Shaping a nanobody against a probable arsenate reductase

The starting design is a nanobody (VHH) that sits against a mostly helical face of its target, a probable arsenate reductase from Pseudobdellovibrionaceae.

Target sequence: MTWVLLHNPSCSKSREAIEALRSIEGLEVRKYLEDPLDEAELRSLIQKLGTPVSSLVRTKEALFTEAPFDVNSTEKVIQHLAKKPKLMERPILIGSKAAAIGRPFEKIQELLEKN

Starting design: QWQLVESGGGLVQAGGSLRLSCTASGFTFPLAWMGWYRQTAGNEREWVALIVTDGFAIYADSVKGRFTISRDNAKNTVYLQMNSLKPEDTAVYYCTARELTRTGTMKKRYWGQGTPVTVSS

The predicted pose of the binder on its target:
Amino acid sequence: MTWVLLHNPSCSKSREAIEALRSIEGLEVRKYLEDPLDEAELRSLIQKLGTPVSSLVRTKEALFTEAPFDVNSTEKVIQHLAKKPKLMERPILIGSKAAAIGRPFEKIQELLEKN
Amino acid sequence: QWQLVESGGGLVQAGGSLRLSCTASGFTFPLAWMGWYRQTAGNEREWVALIVTDGFAIYADSVKGRFTISRDNAKNTVYLQMNSLKPEDTAVYYCTARELTRTGTMKKRYWGQGTPVTVSS
């Protein structure tokens, strides 16, 4: 079973997730600001999250308020996050069947239980 | 098979402190993620804190800075030190435990029976 953590080292909640999960052998850490998700990867993530697509978008960022888009449109969210990965919420743990945004961290705990 | 027994709940004035304890009986305590949840009547349980096997702790935003979780593996005990208590902290507090395997599989979760905490204004 392969787990992928979408990580931003500048984010304290993302750092907490790394510290809590470091005992998992084979945990893949993806620094998504340096290695952004493409549109296919974002579509897969959205399907695995199972939450409203708007939950992926950090709407309080200046980058969003300067150029807003319809966060309820899956296609708009994919297009914008592929080009502006800073707008994506974090941390995110991705498993084989599901994914979770670690806000609060308990969501990551719940994901680990289900797999 | 684990059993978890909480203690230390009670009535306290706002601004006061309580220390909850949870003693595990069983043989896998050092391998367990330990945590605290709380629940008010008619509502879903709310996560409060987690402590992983090496002692790293994570808190819900609502309690961060006021609550401290710790563990004593020699005594099979996890603690929740609750400071600067507010009326909204009033709940039944539940201890919980489960093992995370090296491959990332979370084993069965165990719950204590709960210890009530009331914070009066």
């Amino acid at each position: 079973m392969t787990w992928v953590l979408l990580h931003n080292p500048s984010c304290s909640k993302s750092r907490e997730a790394i510290e809590a999960l470091r005992s998992i052998e084979g945990l893949e850490v993806r620094k998504y600001l340096e290695d952004p998700l493409d549109e296919a990867e974002l579509r897969s993530l959205i399907q695995k999250l199972g939450t409203p697509v708007s939950s992926l978008v950090r709407t309080k960022e200046a980058l969003f308020t300067e150029a807003p888009f319809d966060v309820n449109s899956t296609e708009k969210v994919i297009q914008h996050l592929a080009k502006k990965p800073k707008l994506m919420e974090r941390p995110i743990l991705i498993g084989s069947k599901a994914a979770a945004i670690g806000r609060p961290f308990e969501k990551i705990q719940e994901l680990l239980e289900k797999n | 098979q684990w059993q978890l027994v909480e203690s230390g709940g009670g009535l306290v004035q706002a601004g006061g402190s309580l220390r909850l304890s949870c003693t595990a009986s069983g043989f896998t305590f050092p391998l367990a993620w330990m945590g605290w949840y709380r629940q008010t009547a008619g509502n879903e349980r709310e996560w409060v804190a987690l402590i992983v096997t090496d002692g790293f702790a994570i808190y819900a935003d609502s309690v961060k800075g006021r609550f401290t979780i710790s563990r004593d593996n020699a005594k099979n005990t996890v603690y929740l030190q609750m400071n600067s208590l507010k009326p909204e902290d009033t709940a039944v507090y539940y201890c919980t435990a489960r093992e995370l395997t090296r491959t990332g599989t979370m084993k069965k979760r165990y719950w204590g029976q709960g210890t009530p905490v009331t914070v009066s204004s």

All structures and outcomes here are computed predictions, untested by experiment. Numbering runs sequentially along each chain, not by an antibody scheme, and residues are the binder's unless marked as the target's.

Trp33 in CDR1 and Leu50, Val52, Phe56 and Ile58 in CDR2 cover the area around target Ala20 and Phe105. Framework Tyr37 and Trp47 meet target Glu106, while CDR3 reaches target Ile24, Glu25, Leu112 and Glu113. Each mutant is made from, and compared with, the best design so far, called the incumbent.

1. Q: Trp33 rests against target Phe105 and Leu112. True or false: Trp33→Ile would outperform the incumbent. A: False; it is predicted to bind far worse. No reliable bound arrangement emerges, perhaps because isoleucine cannot fill the space of the broad indole ring.

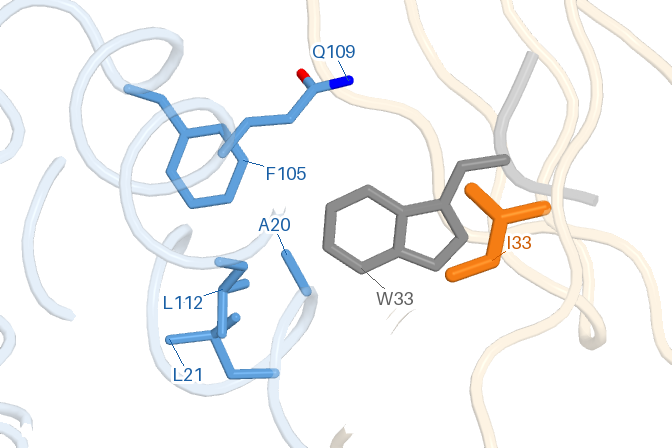
Trp33→Ile near target Ala20, Phe105 and Leu112, with the old side chain gray, the new one orange and target residues blue. Only one of the repeated predictions is pictured each time, with dashes for its possible hydrogen bonds; the description keeps to bonds found in a majority of the models.

2. Q: Phe56 lies across target Glu16, Glu19 and Ala20. Is Phe56→Val worth synthesizing for tighter binding? A: Probably not; predicted binding looks unchanged. Valine keeps only target Glu19, suggesting that the ring's wider reach is dispensable here.

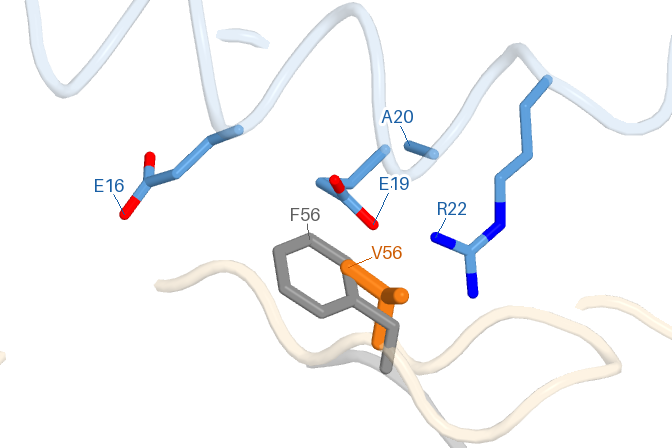
Phe56→Val beside target Glu16, Glu19 and Ala20.

3. Q: Does Trp33→Phe, shrinking the ring against target Phe105 and Leu112, make a tighter or looser binder? A: Looser, in the prediction. Phenylalanine only grazes target Ala20, and Arg109 loses its salt bridge to target Glu113, though Met106 gains target Gln109. Aromatic character alone seems insufficient.

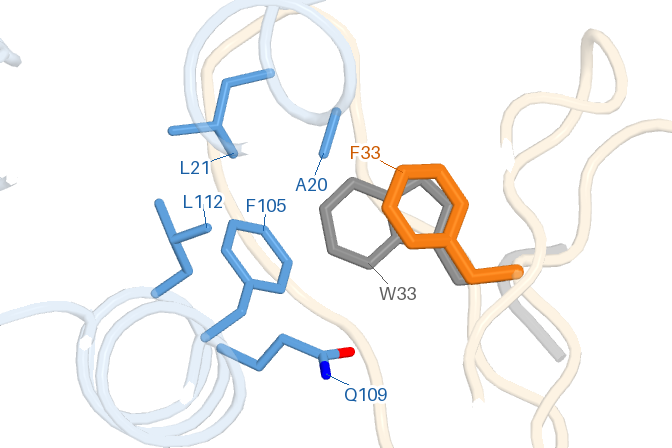
Trp33→Phe among target Ala20, Phe105 and Leu112.

4. Q: Arg102 in CDR3 lies against target Glu25, their backbones hydrogen-bonded. Does Arg102→Asn do anything to binding? A: Not really; it is computed to be neutral. Asparagine hardly reaches that glutamate and packing shifts elsewhere, so this loop contact appears expendable.

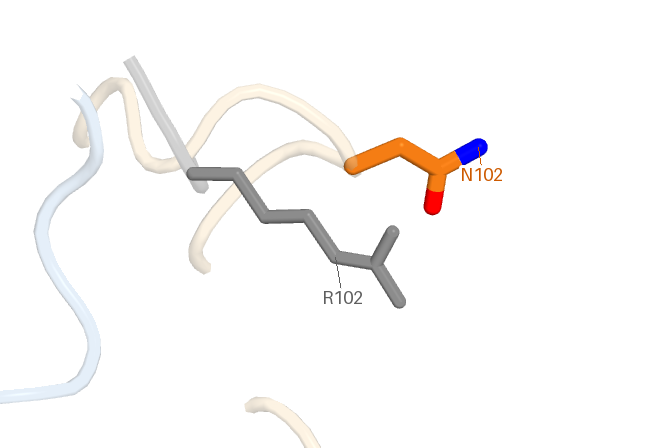
Arg102→Asn, with the old binder laid onto the new pose.

5. Q: Thr103 in CDR3 skims target Met1, Trp3 and Ile24. True or false: Thr103→Asp would beat the incumbent. A: False; the two are predicted to tie. Aspartate makes the same faint contacts, probably too peripheral for its charge to matter.

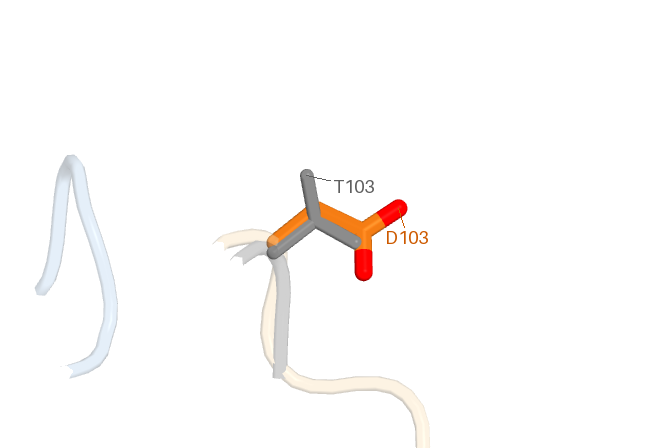
A close-up of Thr103→Asp.

6. Q: Phe56 covers target Glu16, Glu19 and Ala20, and Ile58 touches target Glu16 and Phe105. Is Phe56→His with Ile58→Leu worth making? A: No, it is expected to bind worse. Histidine hydrogen-bonds to the backbone of target Glu16, and leucine adds target Ala20. These gains do not explain the decline, and this mutant cannot separate the two replacements.

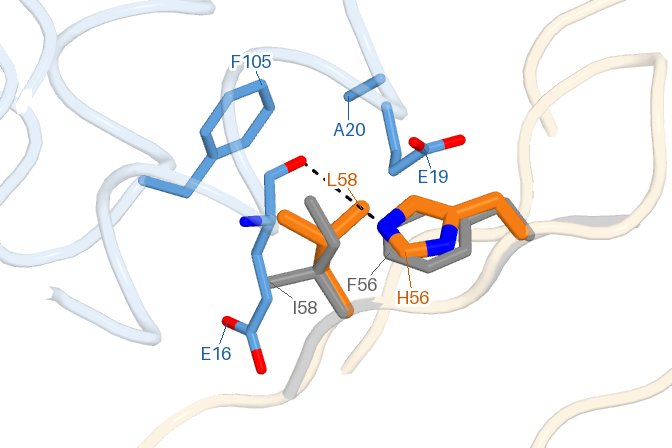
Phe56→His and Ile58→Leu beside target Glu16, Glu19, Ala20 and Phe105.

7. Q: Leu50 presses against target Phe105 and Gln109. Is the Leu50→Val mutant tighter or looser? A: Tighter, by prediction, and it becomes the incumbent. Valine keeps both partners, so contacts alone do not explain the gain; a shorter nonpolar side chain may fit with less crowding.

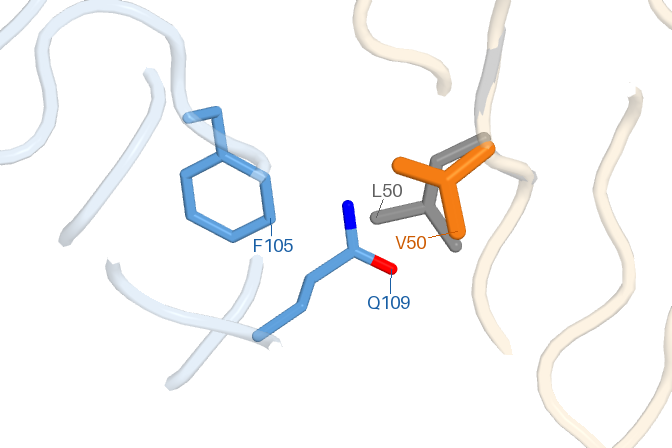
Leu50→Val beside target Phe105 and Gln109.

8. Q: Ile58 sits against target Glu16 and Phe105. Does Ile58→Leu alone affect binding? A: Yes, it weakens predicted binding. Leucine retains both and adds target Ala20. Since the two side chains are isomers, the position of the branch probably matters.

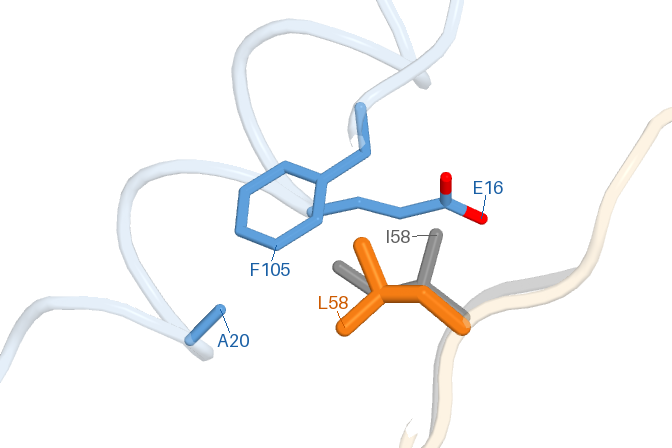
Ile58→Leu among target Glu16, Ala20 and Phe105.

9. Q: Phe56 still spans target Glu16, Glu19 and Ala20. True or false: Phe56→His alone would outperform the incumbent. A: False; it is predicted to underperform. Histidine again bonds to the backbone of target Glu16 and touches the other two. Given that valine is tolerated, polarity is a likelier problem than size.

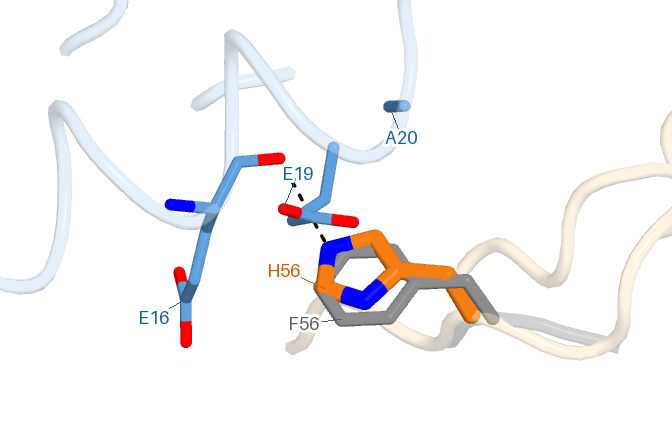
Phe56→His beside target Glu16, Glu19 and Ala20.

10. Q: With Val50 present, Trp33 leans on target Ala20 and Phe105. Is Trp33→Phe worth synthesizing in this setting? A: No, modelled binding is worse. Phenylalanine merely brushes target Ala20 and Gln109. A new salt bridge from Arg109 to target Glu106 apparently cannot make up for the lost packing.

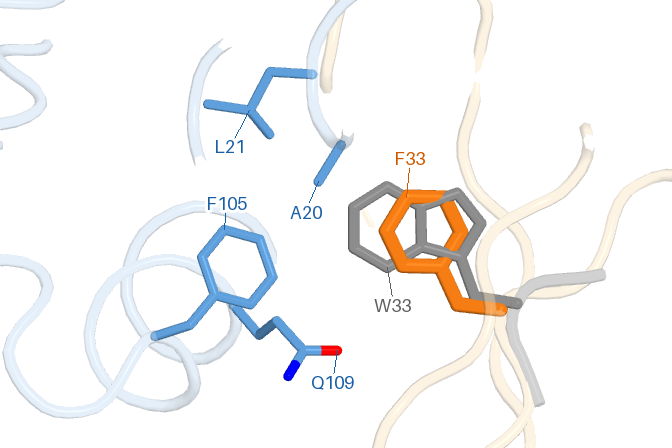
Trp33→Phe among target Ala20, Phe105 and Gln109.

11. Q: Asp54 in CDR2 forms a salt bridge with target Arg22, as Arg109 in CDR3 does with target Glu113. Is Asp54→Asn with Arg109→Lys tighter or looser? A: Tighter, as computed, and both replacements carry forward. Asparagine only grazes target Glu19, lysine has no lasting partner, and Leu100 gains target Leu112. The contacts offer no clear explanation, and neither replacement can take sole credit.

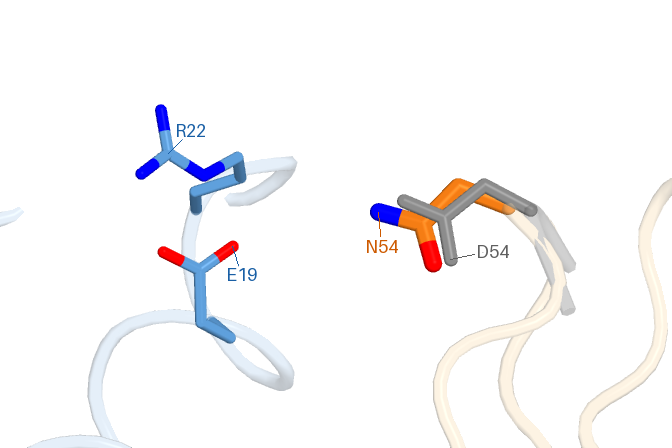
Asp54→Asn near target Glu19 and Arg22.

12. Q: Met34 in CDR1 has no stable target contact, while Leu100 in CDR3 touches target Ile24 and Leu112. Does Met34→Ile with Leu100→Phe change binding? A: Not really; the prediction is neutral. Isoleucine also stays unengaged, and phenylalanine keeps only target Leu112. Contacts gained and lost elsewhere may cancel out.

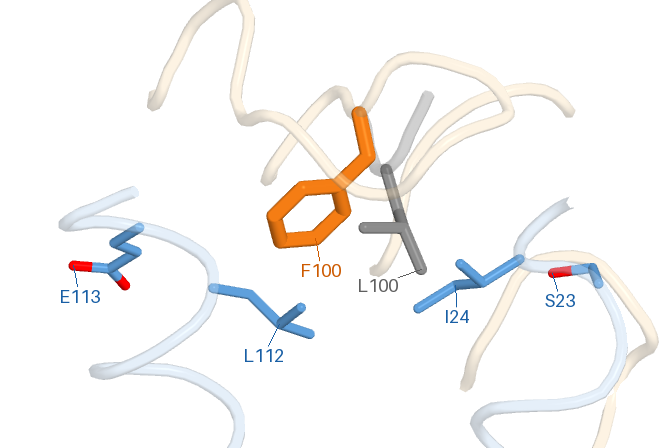
Leu100→Phe near target Ile24, Leu112 and Glu113.

13. Q: Ile58 contacts target Glu16 and Phe105. True or false: Ile58→Glu would beat the incumbent. A: False; predicted binding is far worse. The mutant cannot be placed on the target with confidence. A carboxylate is plausibly repelled by the neighboring glutamate and costly to bury against the ring.

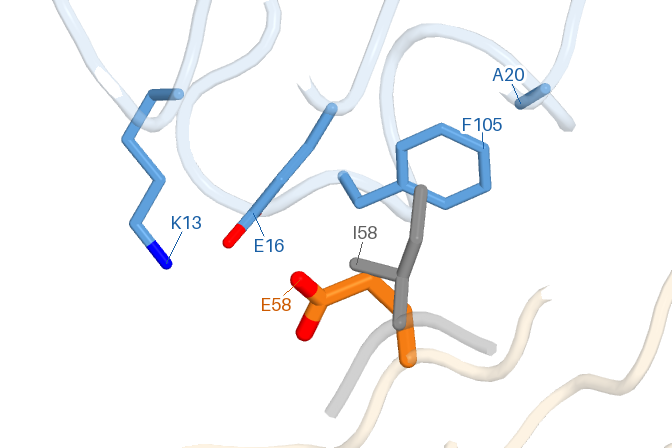
Ile58→Glu among target Lys13, Glu16 and Phe105.

14. Q: Asn54 scarcely reaches target Glu19. Is Asn54→Tyr worth making for tighter binding? A: Yes, likely; it is predicted to bind better and becomes the incumbent. Tyrosine hydrogen-bonds to the backbone of target Glu19 and Ala20 and lies against target Arg22. Some CDR3 packing shifts too, but the likely benefit is a large ring offering both surface and a hydrogen-bond donor.

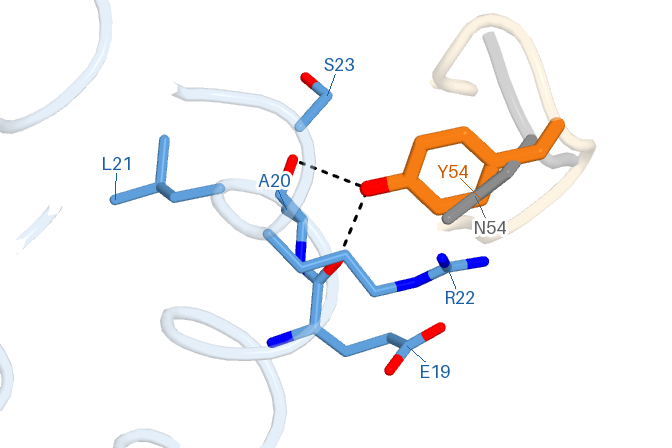
Asn54→Tyr beside target Glu19, Ala20 and Arg22.

15. Q: Ile58 remains against target Glu16 and Phe105. Is Ile58→Asp tighter or looser? A: Far looser, in the model. Aspartate forms a salt bridge with target Lys13 and bonds to the backbone of target Phe105, but Tyr37 loses target Glu106 and Val50 loses target Phe105. Accommodating the charge seems to disturb the surrounding interface.

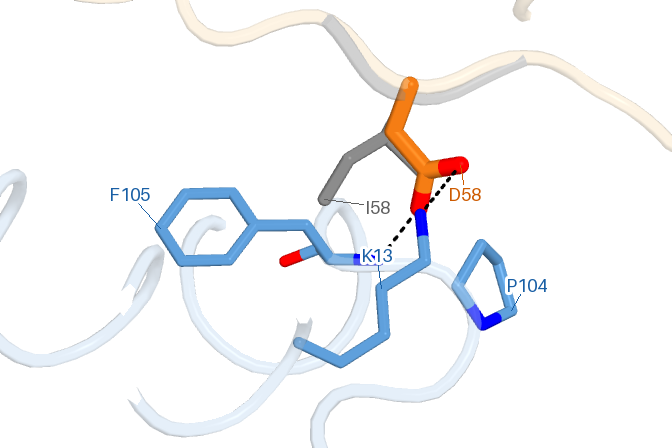
Ile58→Asp near target Lys13, Pro104 and Phe105, with the old binder laid onto the new pose.

16. Q: Phe56 covers target Glu16, Glu19 and Ala20, and Arg102 now holds target Glu25 by a salt bridge as well as its backbone. Does Phe56→Ile with Arg102→Ser affect binding? A: Yes, it weakens computed binding. Isoleucine keeps only target Glu19, while serine keeps the backbone bond without the bridge. Similar losses are tolerated separately in mutants 2 and 4, so the cause is uncertain.

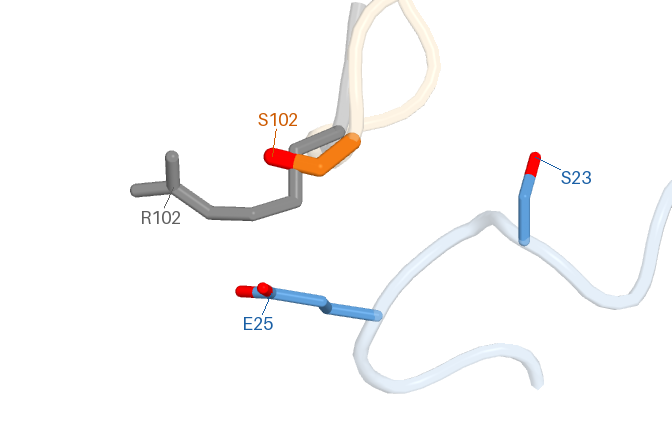
Arg102→Ser near target Ser23 and Glu25.

17. Q: Val52 nestles against target Ala20. True or false: Val52→Met would outperform the incumbent. A: False; it is expected to bind far worse. Methionine also reaches target Phe105, but Phe56 loses target Ala20 and Gly104 loses its hydrogen bond to target Trp3. The longer side chain may wedge the surfaces apart.

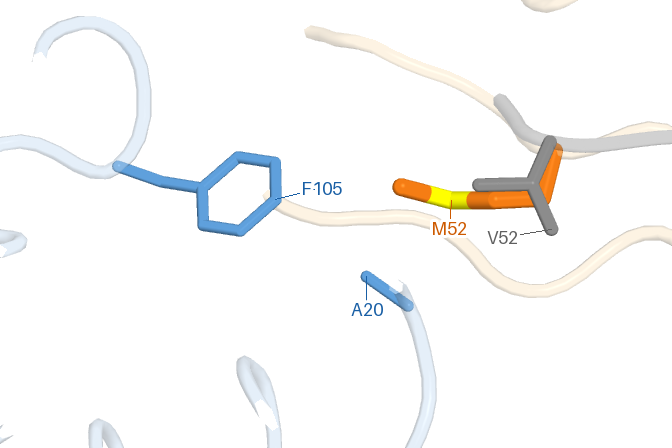
Val52→Met beside target Ala20 and Phe105.

18. Q: Val50 touches target Phe105 and Gln109, and the backbone of Gly104 in CDR3 bonds to target Trp3. Is Val50→Ser with Gly104→Leu worth synthesizing? A: No, predicted binding is far worse. Serine trades its packing for a hydrogen bond to target Gln109, leucine settles on target Trp3 and Ile24, and Arg102 loses its backbone bond to target Glu25. Lost nonpolar contact, a displaced loop or both could be responsible.

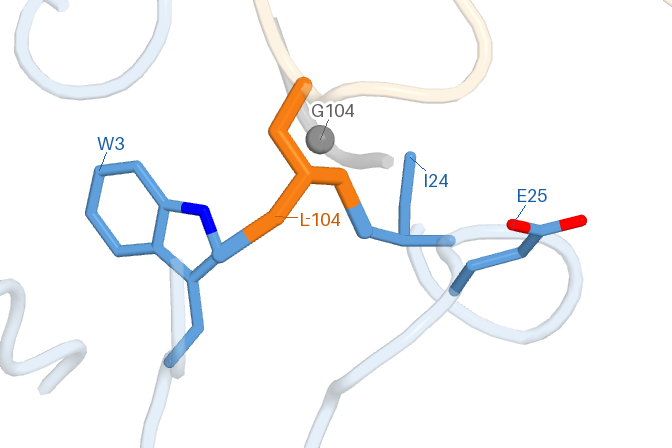
Gly104→Leu near target Trp3, Ile24 and Glu25.

19. Q: Tyr54 bonds to the backbone of target Glu19 and Ala20 and rests on target Arg22. Is Tyr54→Trp tighter or looser? A: Neither; modelled affinity is about the same, so tyrosine stays. Tryptophan hydrogen-bonds to target Glu19 and covers target Ala20, Arg22 and Ser23, suggesting that either ring can serve.

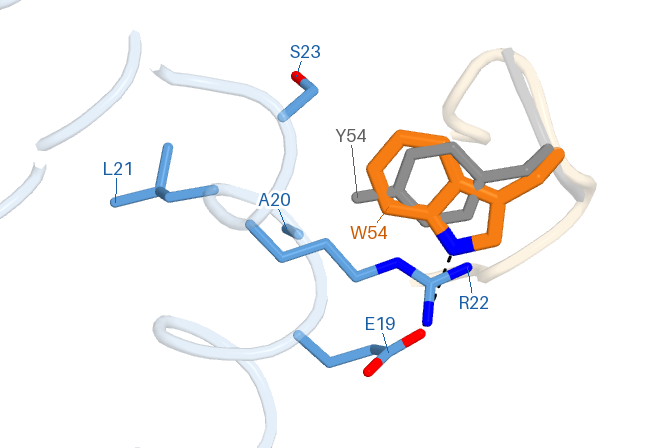
Tyr54→Trp beside target Glu19, Ala20, Arg22 and Ser23.

The best design of the series carries Val50, Tyr54 and Lys109, and is predicted to bind far better than the start, with a confidently modelled interface.

Final design: QWQLVESGGGLVQAGGSLRLSCTASGFTFPLAWMGWYRQTAGNEREWVAVIVTYGFAIYADSVKGRFTISRDNAKNTVYLQMNSLKPEDTAVYYCTARELTRTGTMKKKYWGQGTPVTVSS

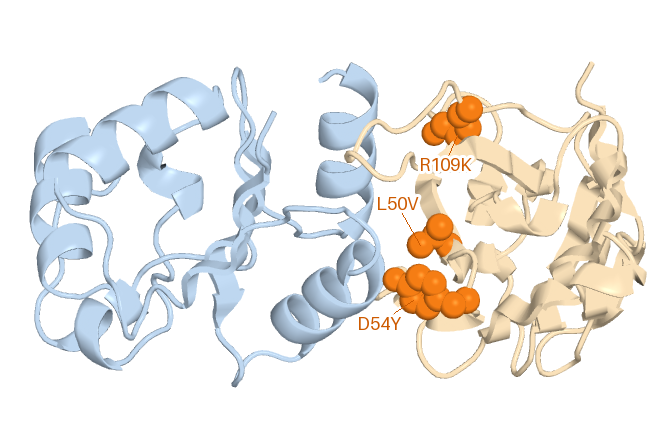
The whole final complex, with the target pale blue, the binder pale orange and side chains that differ from the start as orange spheres.

The predictions favor a closely fitted nonpolar core over target Ala20 and Phe105: tryptophan at 33, compact valines at 50 and 52, and isoleucine at 58. Beside it, they favor a nonpolar residue such as phenylalanine at 56 and a large, hydrogen-bonding aromatic at 54. Framework Tyr37, Trp47, Asp61 and Lys64 also contact the target, though their importance is untested. CDR3 tolerates some change at 100, 102 and 103.

They disfavor shrinking Trp33, lengthening Val52, putting histidine at 56, and putting leucine or an acid at 58. On this surface, an added salt bridge or hydrogen bond is not expected to compensate for a poorly fitting core.